Substitutions in a nanobody directed at a Marinomonas MGMT family protein

The target, an MGMT family protein from Marinomonas or possibly one domain of it: MTNQAIDNFKSQVFLILNNVPRGECIAYGELAALAGFPNHARQVGAMMKNLPKDTNLPWHRVVNARKRISFPENTEGYLRQKEKLEQEGWVIIGTKLAMKTD

The starting binder, a nanobody (VHH) numbered sequentially along its chain: EVQLVESGGGQVETGGSLRLSCQASGSISDPFLLAWFRQRPGKEREFVATIFSNSDVTTYGSSVKGRFTISRDNAKSTVYLQMNSLKPEDTAVYYCYARRSLRSSWGQGTQVTVSS

Co-folded model of the target and the binder:
Amino acid sequence: MTNQAIDNFKSQVFLILNNVPRGECIAYGELAALAGFPNHARQVGAMMKNLPKDTNLPWHRVVNARKRISFPENTEGYLRQKEKLEQEGWVIIGTKLAMKTD
Amino acid sequence: EVQLVESGGGQVETGGSLRLSCQASGSISDPFLLAWFRQRPGKEREFVATIFSNSDVTTYGSSVKGRFTISRDNAKSTVYLQMNSLKPEDTAVYYCYARRSLRSSWGQGTQVTVSS
């Protein structure tokens, strides 16, 4: 990919992500496809991991296709994402988004 | 489960217009995102346009921006794609897509063929 194509991809990912509402979630592969670059789920994952800790982007709403948090259990990333998802009414069992309470 | 059925495809000359419709069965009020994708011959399925249900924000692929318009009619449970200034490279099977929570639905597709 060219540097320009990478920048356009990032801008589109962030635009779409910013419009995923509270209590919803989207898979990495879907977000990549909607941003115009299917098969780039790994790059979407890297974008989420590299966001500043004080970001207002709802990176926590991005999960894998199996409805799971992709960070290994009990890592910093896992705990941050789990907390934010729980605040939005998700029940998390291990890494799985099991049900909504609200 | 939401089922999606596309219609409005067909053959049109370069410079022409077509309007695609996507009729949903079941509840459409829940999807937060509705979209059109297309698959050109020998290519992977690619994004065309998106509309967000609760904000009416729209986004477009760079190759169609300014020529295509996505819209919806919630009362009719229908999503539209108005395609103007069509080019041979717009030839593809066009798919409707709906997303809610972790569920997504795809239509079976409708063929659009743009002749020179």
């Amino acid at each position: 990919m060219t540097n320009q194509a990478i920048d356009n991809f990032k801008s589109q990912v962030f635009l779409i992500l910013n419009n995923v509402p509270r209590g919803e979630c989207i898979a990495y592969g879907e977000l990549a496809a909607l941003a115009g670059f299917p098969n780039h789920a790994r790059q979407v994952g890297a974008m989420m991991k590299n966001l500043p800790k004080d970001t207002n982007l709802p990176w926590h709403r991005v999960v894998n296709a199996r409805k799971r948090i992709s960070f290994p259990e009990n890592t910093e990333g896992y705990l941050r994402q789990k907390e934010k998802l729980e605040q939005e009414g998700w029940v998390i069992i291990g890494t799985k988004l099991a049900m909504k309470t609200d | 489960e939401v089922q999606l059925v596309e219609s409005g495809g067909g053959q049109v000359e370069t410079g022409g217009s077509l309007r695609l419709s996507c009729q949903a069965s079941g509840s459409i009020s829940d999807p937060f995102l509705l979209a059109w994708f297309r698959q050109r011959p020998g290519k992977e399925r690619e994004f065309v346009a998106t509309i967000f249900s609760n904000s009416d924000v729209t986004t477009y692929g760079s190759s169609v921006k300014g020529r295509f318009t996505i819209s919806r009619d919630n009362a009719k449970s229908t999503v539209y794609l108005q395609m103007n200034s069509l080019k041979p490279e717009d030839t593809a099977v066009y798919y409707c897509y709906a997303r809610r929570s972790l569920r997504s639905s795809w239509g079976q597709g409708t063929q659009v063929t743009v002749s020179s």

The site spans the target's helical residues Leu15, Ile16, Glu30, Ala33 and Leu34 and a loop running through Val20, Pro21, Glu24 and Cys25. The binder meets it with all three complementarity-determining regions (CDRs) and with framework residues, including Phe37 and Phe47 against target Leu34. All structures and binding changes here are computational predictions, not observations. Each candidate carries one substitution and is compared with the template, the best design up to that point.

Asn54Arg, in CDR2, appears beneficial to predicted binding. The asparagine only grazes target Pro21, whereas arginine lies against it and forms a salt bridge with target Glu24. Binder Ser55 also gains a hydrogen bond to target Asn19. The longer, positively charged side chain plausibly suits a proline surface with an acid beside it. This candidate becomes the template.

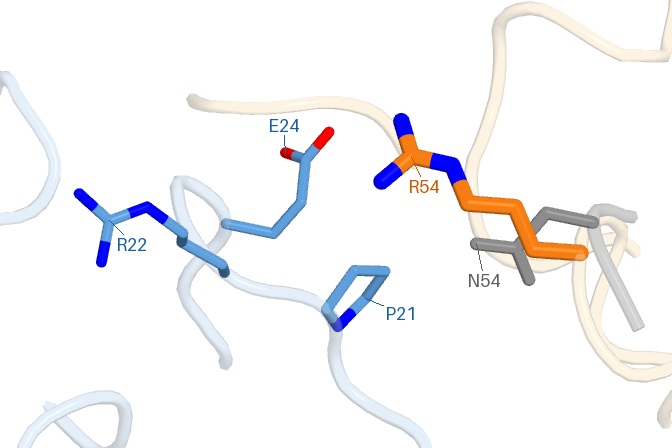
Asn54Arg with target Pro21, Arg22 and Glu24, with the old side chain in gray, the new one in orange and target residues in blue. These views use one predicted model apiece and draw its polar contacts as dashes; a bond that most other predictions lack is treated as absent in the text.

The sequence containing Ser55Pro, in CDR2, is predicted to bind more loosely than the template. The serine's hydrogen bond to target Asn19 disappears, and proline makes no lasting contact in its place. Binder Arg54 also loses its hold on target Pro21 and Glu24. Proline restricts the backbone and lacks an amide hydrogen, so the cost may come from a distorted loop more than from any single lost bond.

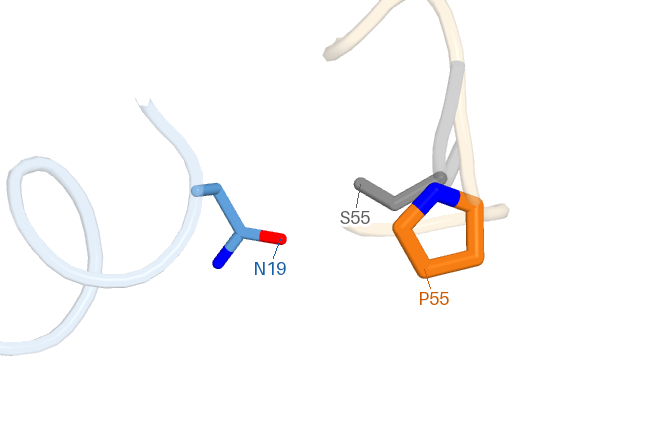
Ser55Pro beside target Asn19.

The modelled affinity of the Val57Lys variant probably sinks below that of the template. In CDR2, valine rests against target Asn19, which lysine hardly reaches. A long, flexible, charged side chain seems a poor replacement for a compact one here, since it gives up the contact and finds no acidic partner.

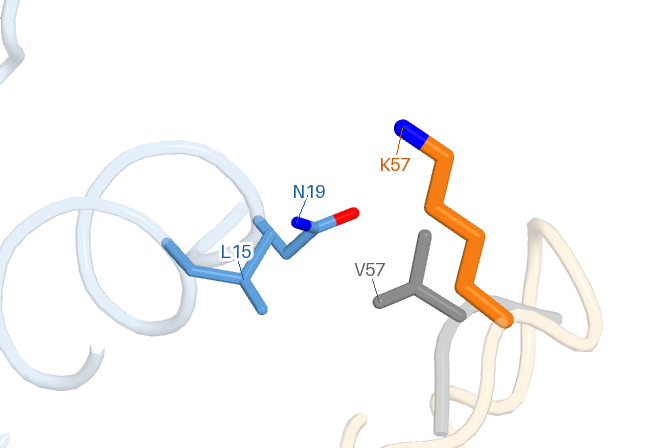
Val57Lys with target Leu15 and Asn19.

The binder bearing Thr50Tyr, in CDR2, is expected to hold the target far less well than the template does. Threonine merely brushes target Leu34. Tyrosine adds a hydrogen bond to target Gln12 and presses against Ile16 and Leu34, but binder Val57 loses its contact with target Asn19. The new contacts look favorable and do not explain so large a loss; the ring may crowd the interface and displace its neighbors.

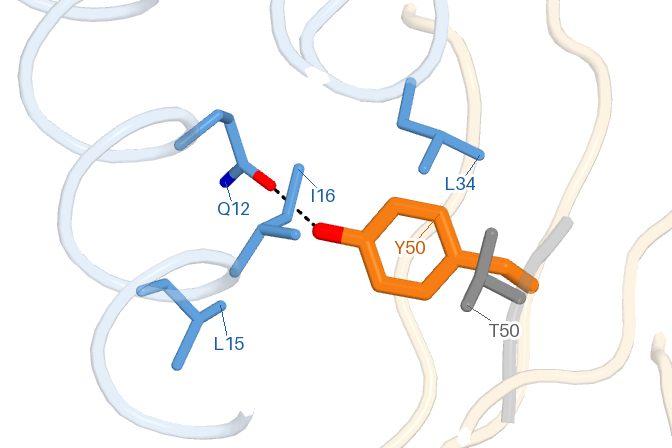
Thr50Tyr with target Gln12, Leu15, Ile16 and Leu34.

The computed outcome for Phe32Asp, in CDR1, is a large loss against the template. Phenylalanine covers target Val20, Pro21 and Glu24, while aspartate keeps no stable contact. The binder shifts on the target, and its Leu102 comes away from target Trp90. Removing a broad hydrophobic ring probably removes an anchor, and placing a negative charge near target Glu24 may add to the penalty.

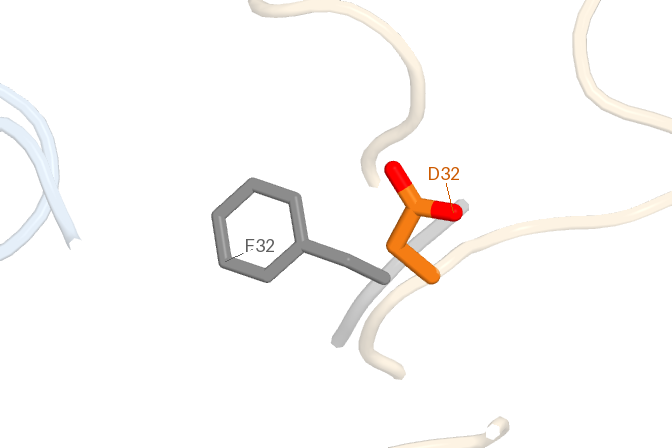
Phe32Asp, with the old binder laid onto the new pose and no target residue close enough to be drawn.

In the Leu102Phe variant, predicted recognition of the target is about equal to the template's. This CDR3 leucine touches target Lys67 and Trp90, and phenylalanine keeps both while extending to Cys25, Val63 and Leu97. The position evidently has room for a larger hydrophobic group, but the wider contact brings no clear benefit, so leucine is retained.

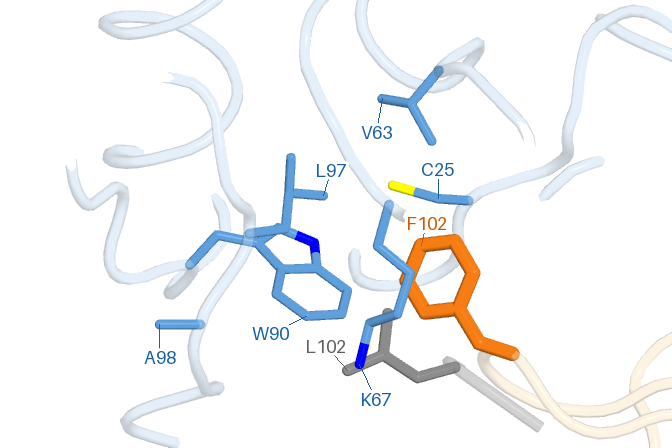
Leu102Phe with target Cys25, Val63, Lys67, Trp90, Leu97 and Ala98.

Phe52Tyr, in CDR2, appears highly detrimental to modelled binding. Phenylalanine sits against target Ile16 and Asn19, but with tyrosine the binder can no longer be placed reliably on the target. The only chemical difference is a hydroxyl at the tip of the ring. One inference is that this spot has neither room nor a partner for that polar group, although there is no dependable structure to confirm it.

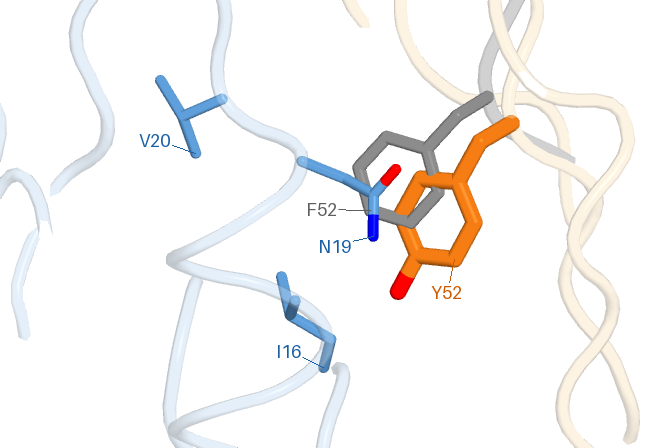
Phe52Tyr with target Ile16, Asn19 and Val20.

The sequence containing Arg99Lys, in CDR3, is predicted to bind more tightly than the template. Arginine contacts target Glu30, forms a salt bridge with it and donates a hydrogen bond to the backbone of target Cys25. Lysine keeps the Glu30 interactions, gives up the backbone bond and settles against target Ile26. Binder Ser101 takes over the bond to Cys25 and moves against target Glu24, though it loses its own backbone bond to that residue, and binder Tyr97 loses its hydrogen bond to Glu30. The slimmer lysine may let the loop fit more closely while preserving the charge pair. This candidate becomes the template, carrying Arg54 and Lys99.

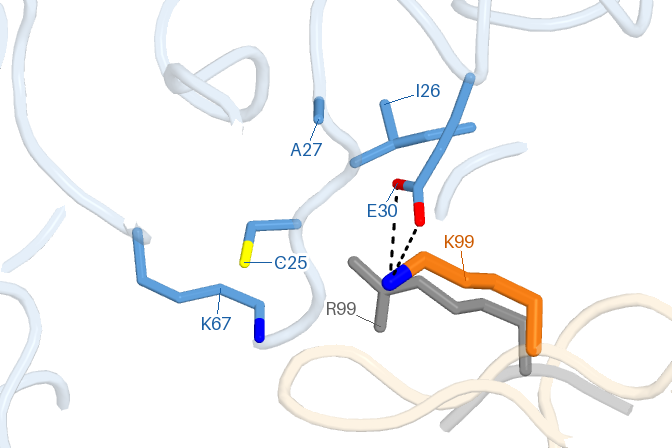
Arg99Lys with target Cys25, Ile26, Ala27, Glu30 and Lys67.

The computed affinity of the Ser101Leu variant probably stays level with the template's. In CDR3, serine hydrogen bonds to target Glu24 and the Cys25 backbone and also touches Trp90. Leucine instead bonds to Glu24 through its own backbone and leans on target Trp90 and Lys100. Binder Leu102 gains contact with target Leu97, and binder Ser104 bonds to target Glu30. The exchanged interactions seem to balance, and serine stays.

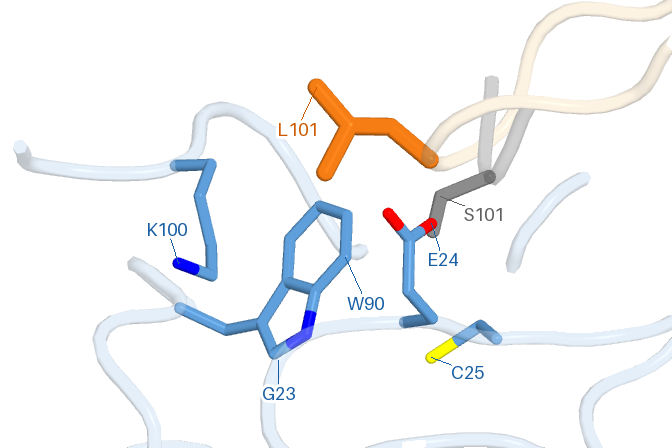
Ser101Leu with target Gly23, Glu24, Cys25, Trp90 and Lys100.

The binder bearing Pro31Phe, in CDR1, is expected to hold the target about as well as the template does. Neither side chain makes a persistent contact, which probably explains the indifference. Elsewhere, binder Tyr97 regains its bond to target Glu30, binder Leu102 reaches target Leu97, and binder Ser101 trades some contacts with target Glu24 and Cys25 for a backbone bond to Glu24. The substitution is not adopted.

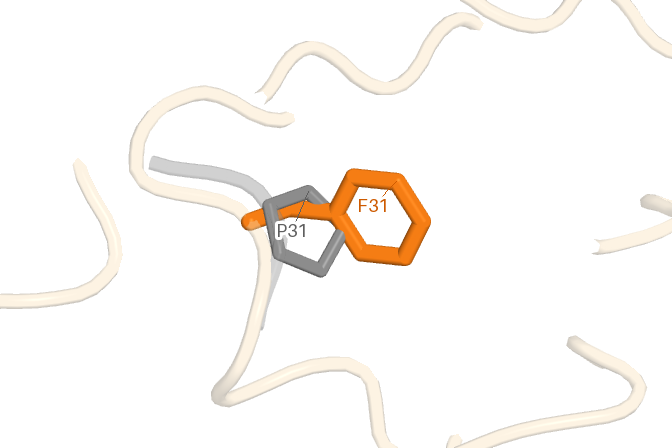
Pro31Phe, with no target residue close enough to be drawn.

The predicted outcome for Ser101Ala, relative to the template, is essentially no change. Alanine lacks the serine's hydroxyl and loses contact with target Cys25, but it bonds to target Glu24 through its backbone and still touches Glu24 and Trp90. Together with the leucine result, this suggests that the hydroxyl is dispensable when the main chain can supply a bond. The template keeps serine.

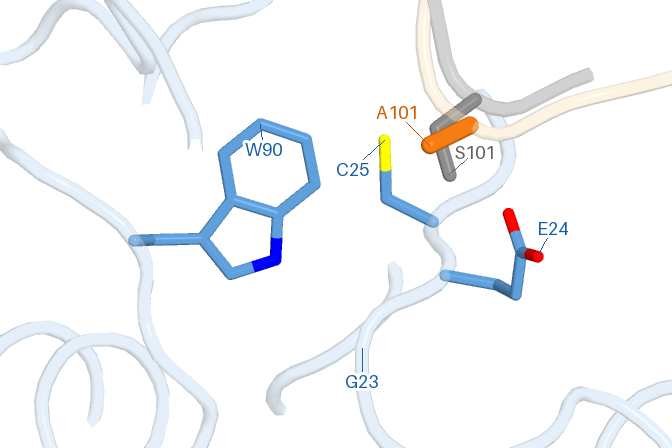
Ser101Ala with target Gly23, Glu24, Cys25 and Trp90.

In the Ala35Trp variant, modelled recognition of the target is far poorer than in the template. This CDR1 alanine is only in marginal contact with target Leu34, and the tryptophan variant yields no trustworthy binding arrangement. The likeliest reading is steric: a residue that just reaches the target need not border a cavity large enough for an indole ring.

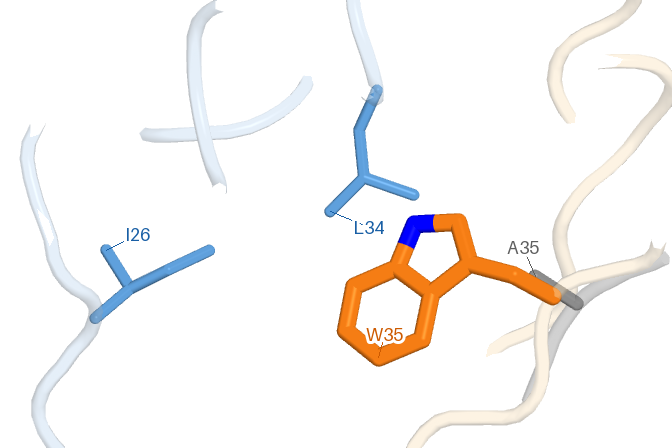
Ala35Trp with target Ile26 and Leu34, the variant laid onto the earlier design's pose.

Phe32His appears strongly detrimental to predicted binding. Histidine maintains none of the phenylalanine's contacts with target Val20, Pro21 and Glu24, and binder Ser101 loses some of its interactions with target Glu24 and Cys25. Histidine is aromatic but smaller and more polar. Since it fares badly as aspartate does, the patch seems to need a sizeable nonpolar side chain, and avoiding negative charge is not enough.

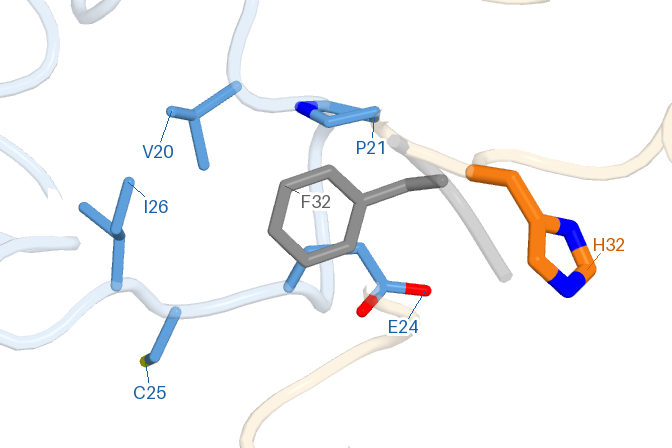
Phe32His with target Val20, Pro21, Glu24, Cys25 and Ile26.

The sequence containing Phe52Ile is predicted to bind about as tightly as the template. Isoleucine preserves the contacts with target Ile16 and Asn19. Binder Phe37, Val57 and Thr59 gain contacts with target Ala33, Leu15 and Gln12, respectively, while binder Ser101 loses its hydrogen bonds to target Glu24 and Cys25. Set beside the tyrosine result, this implies that the position needs a nonpolar group that fits, aromatic or not. Phenylalanine is kept.

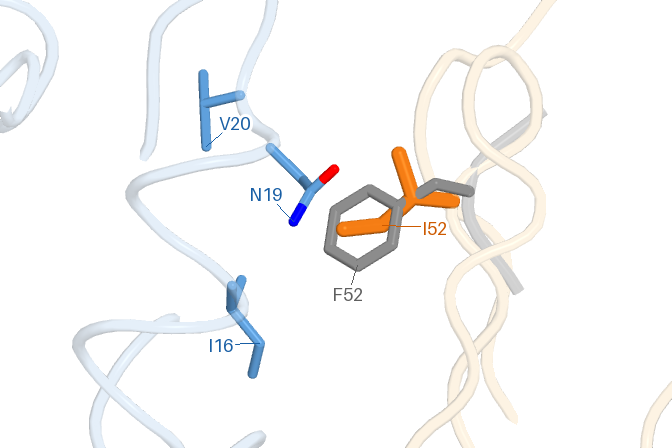
Phe52Ile with target Ile16, Asn19 and Val20.

The modelled affinity of the Val57Asn variant probably remains close to the template's. Asparagine replaces the valine's nonpolar contact with target Asn19 by a hydrogen bond. Binder Phe37 also picks up target Ala33, and binder Ser101 adds a backbone bond to target Glu24. Unlike lysine, both short side chains engage Asn19, which may be what this position requires. Valine remains in the template.

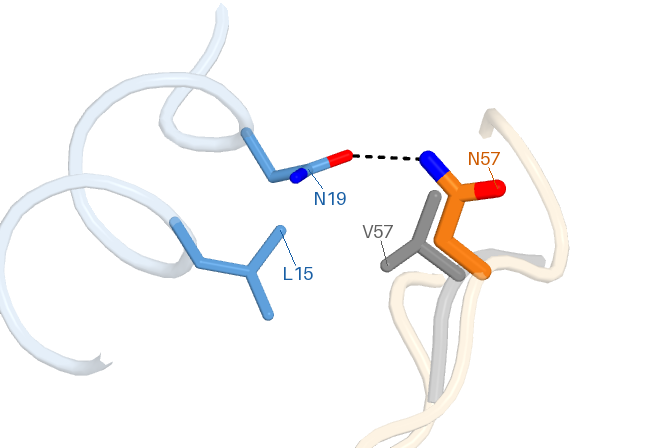
Val57Asn with target Leu15 and Asn19.

The binder bearing Ser55Lys is expected to hold the target about as well as the template does. Lysine keeps the hydrogen bond to target Asn19 and also lies along that residue. Binder Arg54 loses target Pro21 and its salt bridge with Glu24, and binder Lys99 leaves target Ile26. In exchange, binder Phe37, Tyr97 and Ser101 gain interactions with target Ala33, Glu30 and Glu24, respectively. These may compensate, suggesting that the Arg54 salt bridge is replaceable. The template is unchanged.

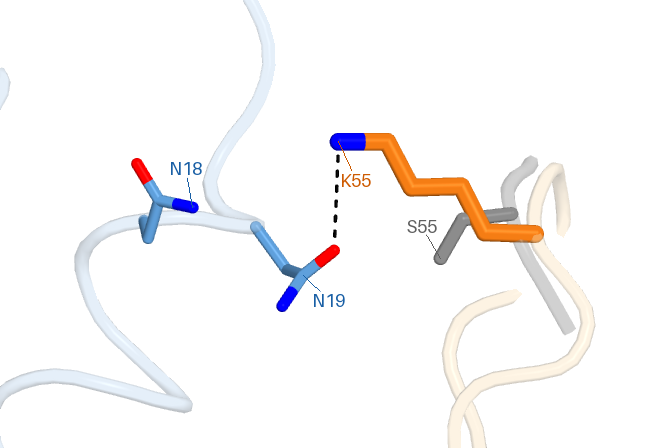
Ser55Lys with target Asn18 and Asn19.

The computed outcome for Leu33Glu, in CDR1, is a large loss relative to the template. Leucine makes a hydrophobic contact with target Leu34, and with glutamate no credible complex emerges. Burying a carboxylate against a nonpolar side chain means stripping away its water with nothing in return, which is a likely cause.

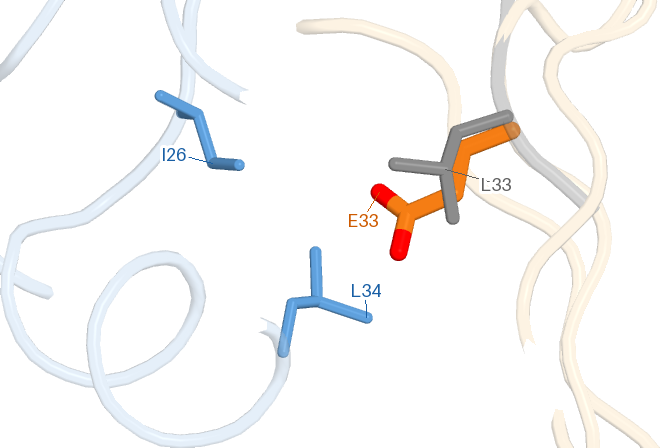
Leu33Glu with target Ile26 and Leu34.

In the Ser55His variant, predicted recognition of the target roughly matches the template's. Histidine gives up the hydrogen bond to target Asn19 and only skims that residue, so the bond seems to contribute little. With lysine also tolerated, the earlier loss with proline is more plausibly a backbone effect. Serine is retained.

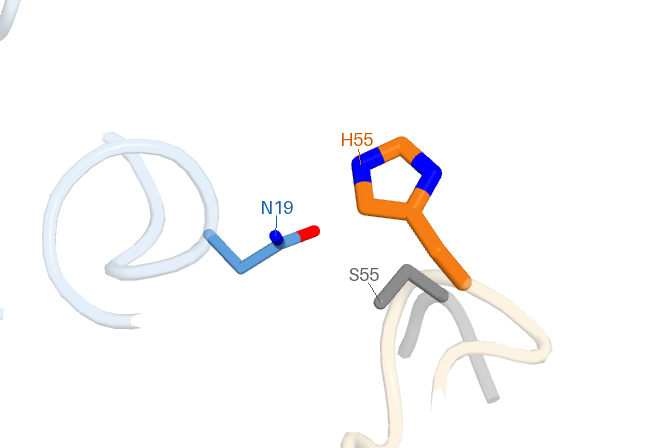
Ser55His beside target Asn19.

The best design combines Asn54Arg and Arg99Lys. It is predicted to bind far better than the starting nanobody, and its interface is modelled with confidence.

Its sequence is: EVQLVESGGGQVETGGSLRLSCQASGSISDPFLLAWFRQRPGKEREFVATIFSRSDVTTYGSSVKGRFTISRDNAKSTVYLQMNSLKPEDTAVYYCYAKRSLRSSWGQGTQVTVSS

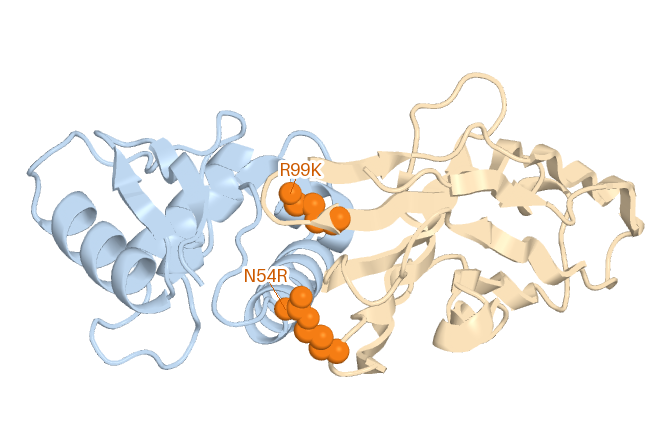
The whole final complex, with the target in pale blue, the binder in pale orange and the side chains that differ from the start as orange spheres.

For this target, the predictions favor a hydrophobic center flanked by positive charges. Binder position 32 is best served by phenylalanine over target Val20 and Pro21, position 33 by leucine against target Leu34, and position 52 by phenylalanine or isoleucine against target Ile16 and Asn19. Framework Phe37 and Phe47 also cover Leu34, though their contribution is untested. Arginine at binder position 54 pairs with target Glu24, and lysine is preferred to arginine at 99, where it pairs with target Glu30 and rests on Ile26.

The predictions allow more freedom elsewhere in the binder: valine or asparagine at 57, leucine or phenylalanine at 102, and varied side chains at 31, 55 and 101, with no clear gain from the alternatives tried. They disfavor polar or acidic replacements at 32 and 33, tyrosine at 52, bulky rings at 35 and 50, proline at 55 and lysine at 57. Extra contacts alone do not reliably improve predicted binding, and the two favored substitutions both place a well-fitting positive side chain beside a target glutamate.